Q: The target is an SH3b domain-containing protein from Embleya: MSPVSRLLVRAGTAVVVATLALAGNASAAPHHAPPTASAAHAPGHPAGVQCNVNDDNVTYRNGPGTEYKALGTVNRGQEFDVGGQSGEWYQGDLPGIANGVWIHVGDVDC

The starting minibinder is: DKKEELIKRFMRFLERNAGEYSEFIIDMLIKIMRRMMKKGPSGVDKFEKFLERQERYMERRKAAQ

The two are predicted to dock like this:
């Protein structure tokens, strides 16, 4: 009996398996990609998508949400190298400023 | 045409650089390409500029190795 054969019946039956559990998926605890062990500019860590901050006085935080500590602000044109996402928050690196920080997706242009 | 050539350029870029990216980032790059390419000629121009930025970024990373 192969677990793989259960995946092959996607066309009509997979919908039931995906019913989930929205109650169990409540984002009560925000989660984020693990912080990069070193600065985003160091060799040997995964590359991000190079994006830019699109407004002045954009707050970057230590977690994905306004409930997380504000670490500082950056202005329009600042490079932000996106490496992950949780909800409406990108996690990435601000070269020369901070690594592994969170910025709302609405404040970032990619 | 320009759209077809840009898609080929993007796929070559991904092939060359896939080992440097997480699966999340590869998926994000593909979603950006699809979203921009749906917006007609202006979206194609935006994607071309976006891809040029990513190419320069990856060249800088290689130079720092």
């Amino acid at each position: 009996m192969s677990p793989v054969s259960r995946l092959l019946v996607r066309a009509g039956t997979a919908v039931v398996v995906a019913t989930l559990a929205l109650a169990g998926n409540a984002s009560a605890a925000p989660h984020h990609a693990p912080p990069t062990a070193s600065a985003a500019h160091a060799p040997g860590h995964p590359a991000g998508v190079q994006c830019n901050v699109n407004d002045d006085n954009v707050t970057y935080r230590n977690g994905p949400g306004t409930e997380y500590k504000a670490l500082g602000t950056v202005n329009r044109g600042q490079e932000f190298d996106v490496g992950g996402q949780s909800g409406e928050w990108y996690q990435g690196d601000l070269p020369g400023i901070a690594n592994g920080v969170w910025i709302h997706v609405g404040d970032v242009d990619c | 045409d320009k759209k077809e050539e840009l898609i080929k350029r993007f796929m070559r870029f991904l092939e060359r650089n896939a080992g440097e990216y997480s699966e999340f980032i590869i998926d994000m790059l593909i979603k950006i390409m699809r979203r921009m390419m749906k917006k007609g000629p202006s979206g194609v121009d935006k994607f071309e500029k976006f891809l040029e930025r990513q190419e320069r970024y990856m060249e800088r990373r290689k130079a720092a190795q």

A: Every structure and binding outcome discussed here is a computed prediction, with no experimental measurement behind it.

Q: What does F24→W/M28→L do in the binder's second helix?

A: It underperforms the starting design in silico. W24 keeps the phenylalanine's hold on the target's G83, G84 and Q85 and adds V82. But where M28 reaches the target's V49, V82 and Y90, the shorter, branched leucine meets only V49, and the binder shifts. Lost reach or added bulk could be responsible. The starting design remains the baseline.

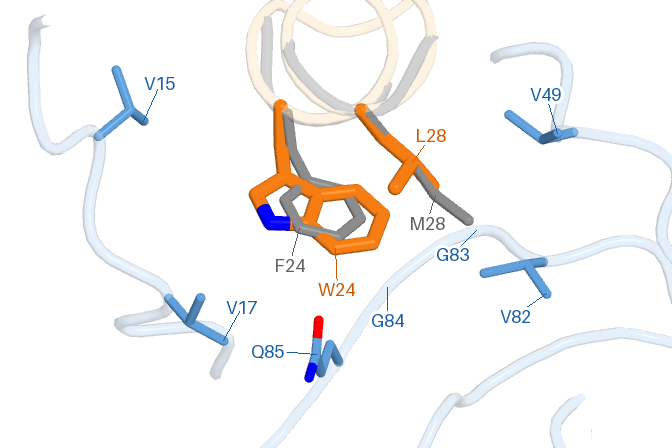
F24→W/M28→L near target V49 and V82 to Q85, with old side chains gray, new ones orange and target residues blue. Each close-up shows one of several predicted models, with close polar atoms joined by dashes; the discussion ignores those that don't recur across predictions.

Q: And G19→E/K49→R?

A: Predicted affinity is higher, and this becomes the baseline. Neither position, in the first and third helices respectively, touches the target steadily before or after. Elsewhere, binder R53 gains a hydrogen bond to the backbone of target C110. Glutamate favors a helix more than glycine does, so the benefit may be indirect.

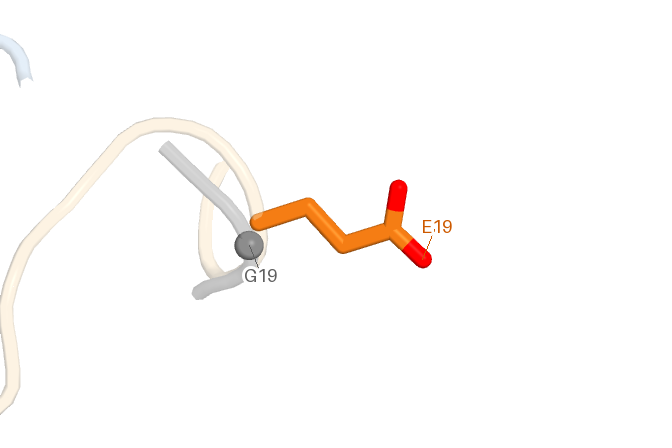
G19→E, with no target residue close enough to draw.

Q: What about M28→V/R61→K?

A: This is predicted to destabilize the complex severely. V28 only grazes target V49 and loses V82 and Y90. In the third helix, K61 still lies against target A47 but lacks arginine's hydrogen bond to the H45 backbone. The binder moves, and F24 leaves its patch. Binder R53 and Y57 find hydrogen bonds to target N52 and D81, apparently too little to compensate for two shortened side chains.

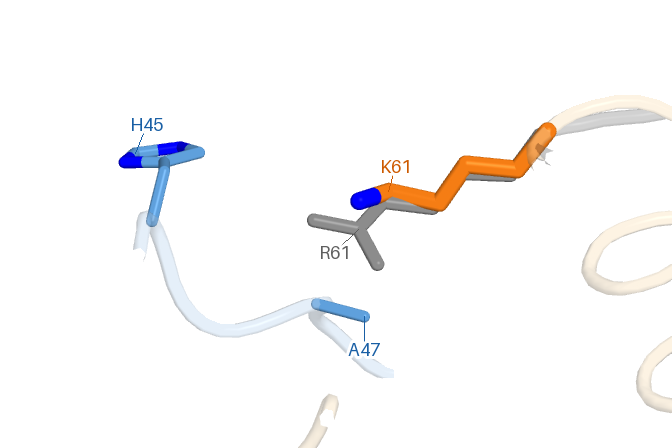
R61→K beside target H45 and A47.

Q: How does F24→L/I25→R fare?

A: It underperforms by a wide margin in silico, with no reliable placement on the target, so the new contacts are unknown. In the baseline, F24 covers target G83 to Q85, and I25 rests on V49 and G83. Removing a flat ring while bringing a charge to that nonpolar surface plausibly spoils the fit.

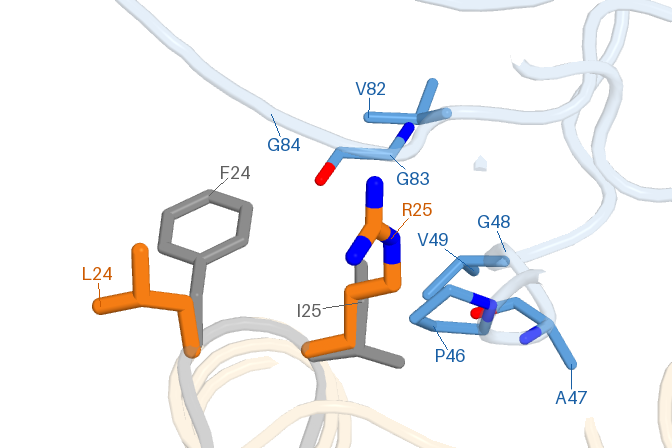
F24→L/I25→R near target P46 to V49 and V82 to G84.

Q: What happens with L29→V/F50→Y?

A: Predicted affinity is far lower, and the model cannot settle on a bound arrangement. Binder L29 and F50 converge on target V49 from the second and third helices, with F50 also touching C110. Valine shortens one contact, while tyrosine adds a hydroxyl that may be costly to bury. Either could upset this hydrophobic cluster.

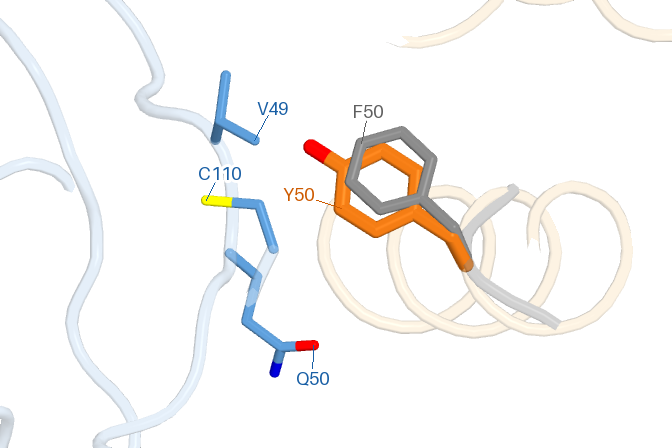
F50→Y beside target V49, Q50 and C110.

Q: And I25→A/R53→Q?

A: The pair is expected to enhance affinity and is carried forward. A25 sits against target G48 instead of V49 and G83. In the third helix, Q53 trades arginine's bond to the C110 backbone for hydrogen bonds with target Q50, including its backbone, and N52. An amide suits these neighbors because it both donates and accepts. As the binder resettles, Y21, M28 and Y57 gain contacts with target G48, C110 and A47 respectively, while M58 leaves A47. The smaller alanine may permit this repositioning.

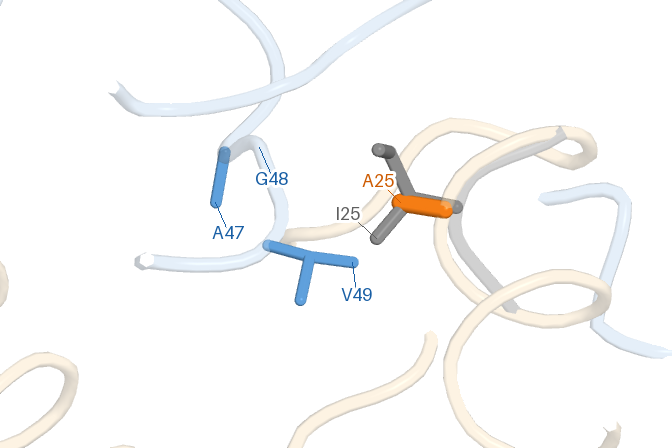
I25→A beside target A47, G48 and V49.

Q: What does F50→A/Q54→M do?

A: It is expected to reduce affinity sharply. F50 covers target V49 and C110, and Q54 hydrogen-bonds to the target's Q50 backbone, but neither replacement makes a lasting contact. Alanine lacks the ring's surface, and methionine cannot donate that bond. The binder shifts and Q53 loses its bonds to Q50, although I32 reaches C110.

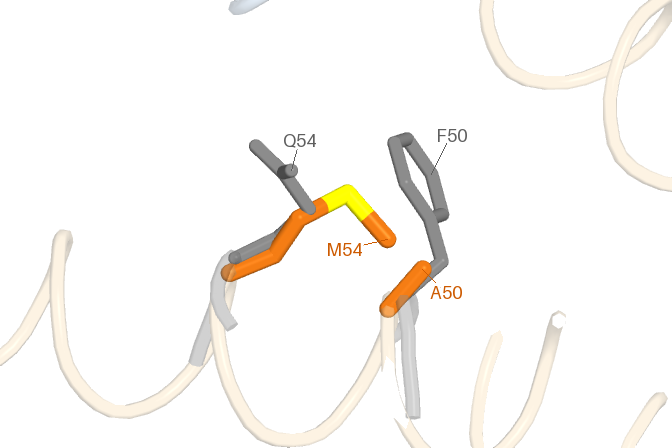
F50→A/Q54→M, with no target residue close enough to draw.

Q: What about E15→Q/R61→A?

A: Predicted affinity is lower. Binder position 15 stays off the interface. A61 gives up arginine's bond to the target's H45 backbone and its contact with A47, touching H41 instead. Binder E20 gains a bond to H41, but Q53 and Y57 lose theirs to the backbones of Q50 and G48. Arginine's long reach probably helps secure this target loop.

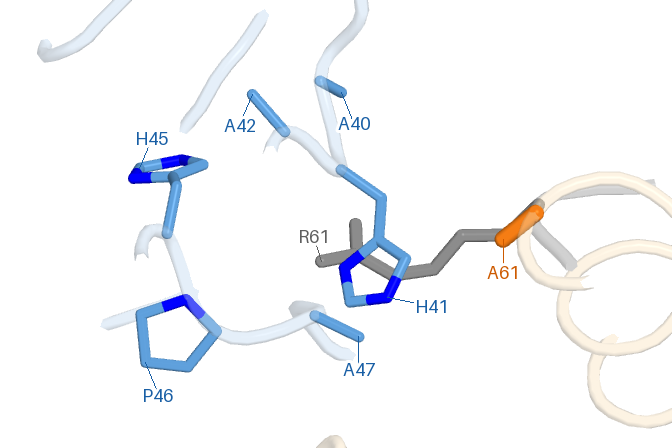
R61→A near target H41, H45 and A47.

Q: How does Y21→L/Y57→R compare?

A: It performs about level with the baseline in silico and is not kept. L21, in the loop after the first helix, retains target A47 but loses G48. R57 preserves tyrosine's bond to the G48 backbone and its contact with Q50, loses A47, and forms a salt bridge with target D81. Binder S22 and M58 pick up contacts with A47, so gains and losses may cancel.

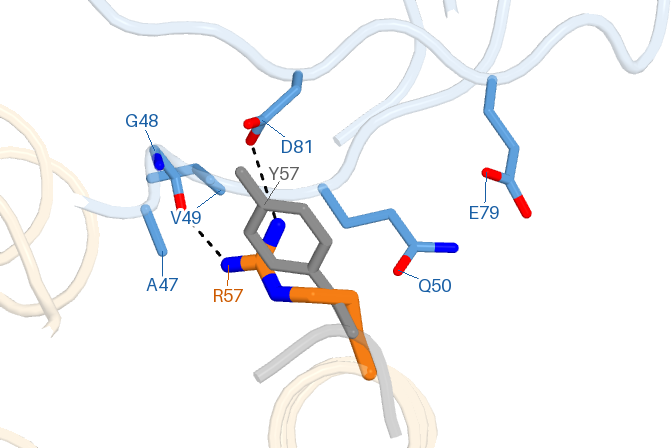
Y57→R among target G48, Q50, E79 and D81.

Q: And E23→D/E59→A?

A: Predicted affinity is essentially unchanged, so the baseline stands. D23, in the second helix, touches target A18 and T19, whereas glutamate has no steady partner. Position 59, in the third helix, is away from the target either way. The binder shifts and Q53 loses its bond to the Q50 backbone, so an added contact need not bring a net gain.

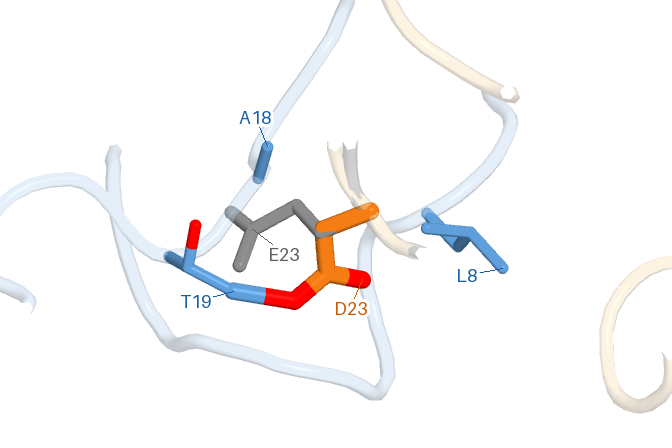
E23→D near target L8, A18 and T19.

Q: What comes of S22→E/F24→W?

A: This is predicted to destabilize the complex. Loop residue E22 touches target P46 as serine does, and W24 again spans V82 to Q85. The binder shifts, R60 gains a bond to target Q50, and Y21 and Q53 lose contact with G48 and the Q50 backbone. Both tryptophan variants underperform, hinting that the ring is too large, though each carries a second mutation.

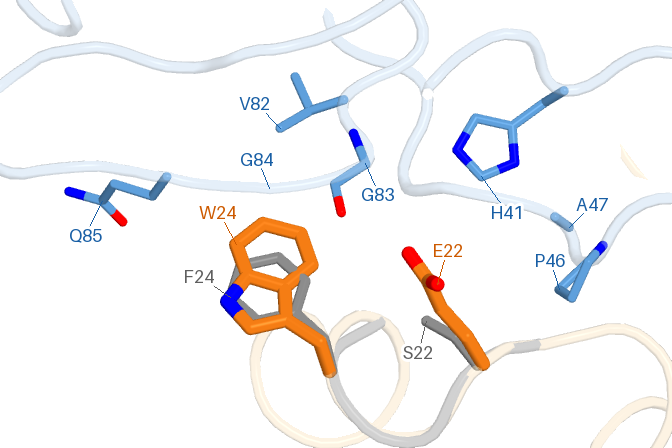
S22→E/F24→W near target P46 and V82 to Q85.

Q: What about E15→N/Q53→R?

A: The complex is predicted to be about as stable, and the baseline stays. Position 15 still has no target partner. R53 returns to the target's C110 backbone, giving up glutamine's bonds with Q50 and N52, while M28 loses C110. Either polar arrangement seems workable, which suggests, without proving, that I25→A mattered more in the earlier gain.

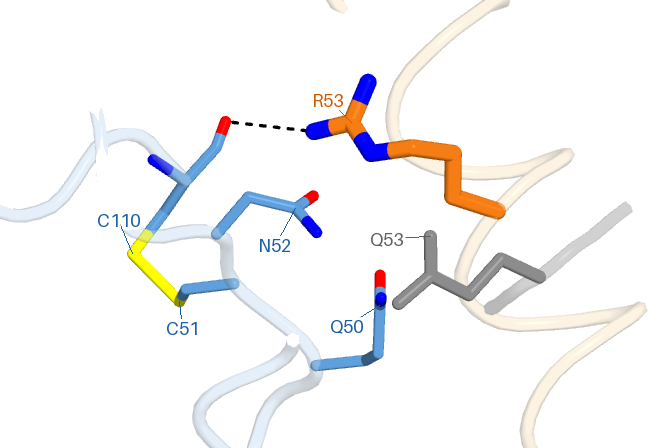
Q53→R near target Q50, N52 and C110.

Q: And F24→Y/I30→W?

A: In silico it roughly ties the baseline and is not adopted. Y24 keeps the packing on target G83 to Q85 and adds a hydrogen bond to Q85. W30, also in the second helix, loses isoleucine's faint contact with target R10. The patch appears to accept either six-membered ring, with no evident reward for the hydroxyl.

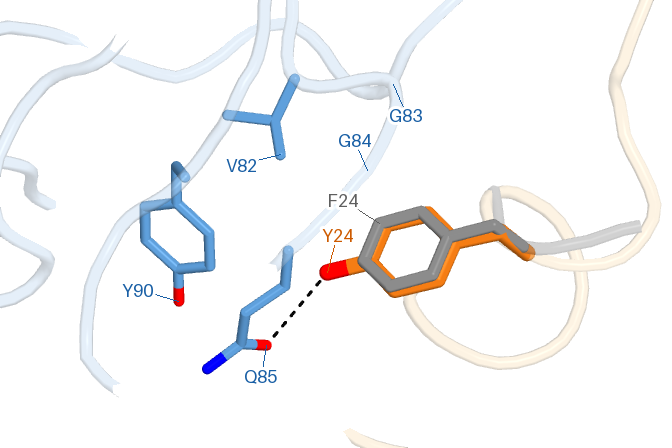
F24→Y beside target V82 to Q85 and Y90.

Q: How does A18→M/Q53→F do?

A: It is expected to reduce affinity. Binder position 18, in the first helix, has no steady target contact with either residue. F53 merely brushes target Q50, and its ring cannot replace glutamine's hydrogen bonds to Q50 and N52. Binder Y57 also loses its bond to the G48 backbone. Since arginine is tolerated at 53, the likely requirement is hydrogen bonding.

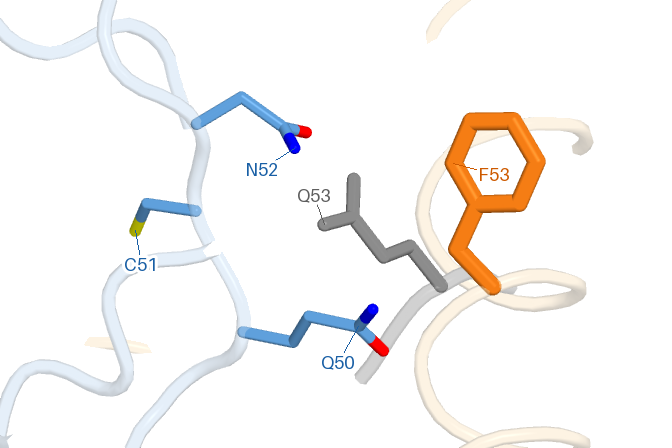
Q53→F beside target Q50, C51 and N52.

Q: What does M36→K/E59→A do?

A: It outperforms the baseline in silico and replaces it. M36, in the second helix, hardly reaches target C110, whereas lysine's amino group hydrogen-bonds to that residue's backbone. Binder I32 also gains C110 and R60 bonds to Q50, while Y21 loses G48 and Q53 loses its backbone bond. A59 contacts nothing and appeared earlier in a neutral pair, making K36 the likelier contributor.

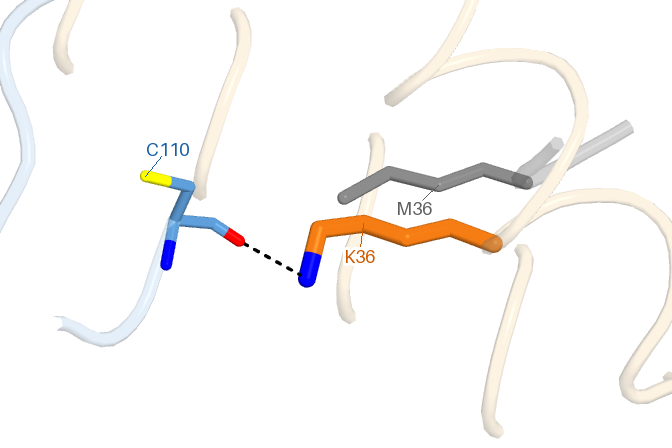
M36→K beside target C110.

Q: What about Y21→L/L29→N?

A: Predicted affinity hardly moves, and the baseline is retained. L21 keeps target A47, while the polar N29 only skims V49, which leucine packs against. The binder resettles: S22 and M58 engage target A47 and A25 meets G48, while Q54 and Y57 lose some packing. These new contacts may offset the loss at 29. The tolerance also casts suspicion on F50→Y in the earlier L29→V pair.

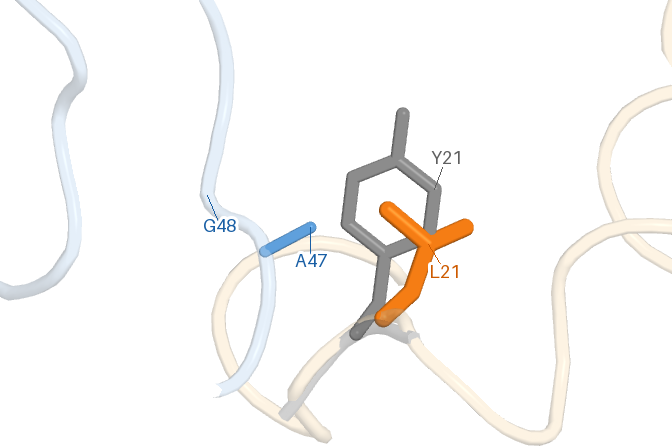
Y21→L beside target A47 and G48.

Q: And E23→Q/F24→A?

A: This variant underperforms in silico. Position 23 makes no steady contact as either residue. F24 lies across target V82 to Q85, but alanine scarcely reaches G83. Glycines leave the target's backbone exposed for a flat ring to rest on, and losing that cover is the probable cost.

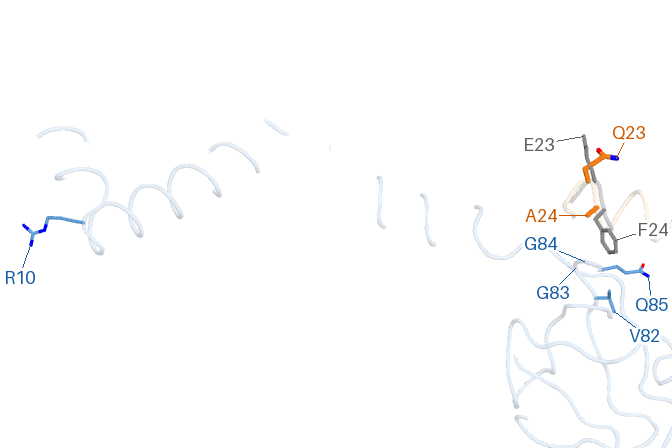
E23→Q/F24→A near target R10 and V82 to Q85.

Q: What happens with Y21→L/R34→E?

A: No real change in affinity is expected, so the baseline holds. L21 still rests on target A47, and the charge reversal at 34, in the second helix, lies off the interface. Again the binder shifts, with S22, A25 and M58 gaining contacts at target A47 and G48 as Q54 and Y57 lose some of theirs. All three L21 variants come out level, suggesting tyrosine is replaceable.

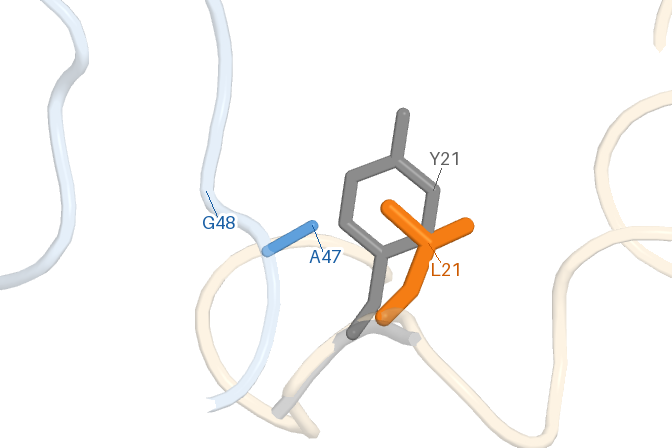
Y21→L next to target A47 and G48.

Q: Which design is best overall?

A: The one carrying G19→E/I25→A/M36→K/K49→R/R53→Q/E59→A. It far outperforms the start in silico, with a confidently modelled interface.

Its sequence is: DKKEELIKRFMRFLERNAEEYSEFAIDMLIKIMRRKMKKGPSGVDKFERFLEQQERYMARRKAAQ

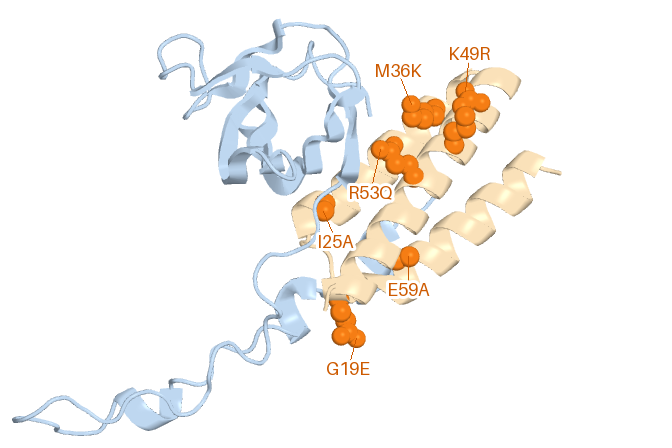
The final complex, with the target pale blue, the binder pale orange and side chains that differ from the start as orange spheres.

Q: What does this target want from a binder?

A: The predictions favor hydrophobic cover over its strand residues, bordered by hydrogen bonds. On the binder, that means phenylalanine or tyrosine at 24 over target V82 to Q85, a long methionine at 28 reaching V49, V82 and Y90, and phenylalanine at 50 against V49 and C110. Position 25 can be small.

Around that center, they favor binder Q54 bonding to the target's Q50 backbone, glutamine or arginine at 53, tyrosine or arginine at 57 near D81, R61 reaching the H45 backbone, and K36 reaching the C110 backbone. Binder E20 adds a backbone bond to target A47, while positions 21 and 29 appear more forgiving.

They disfavor shortening 28 or 61, tryptophan or a nonaromatic residue at 24, arginine at 25, phenylalanine at 53, and the replacements tried at 50 and 54. Because mutations come in pairs, each of these single-position preferences remains an inference.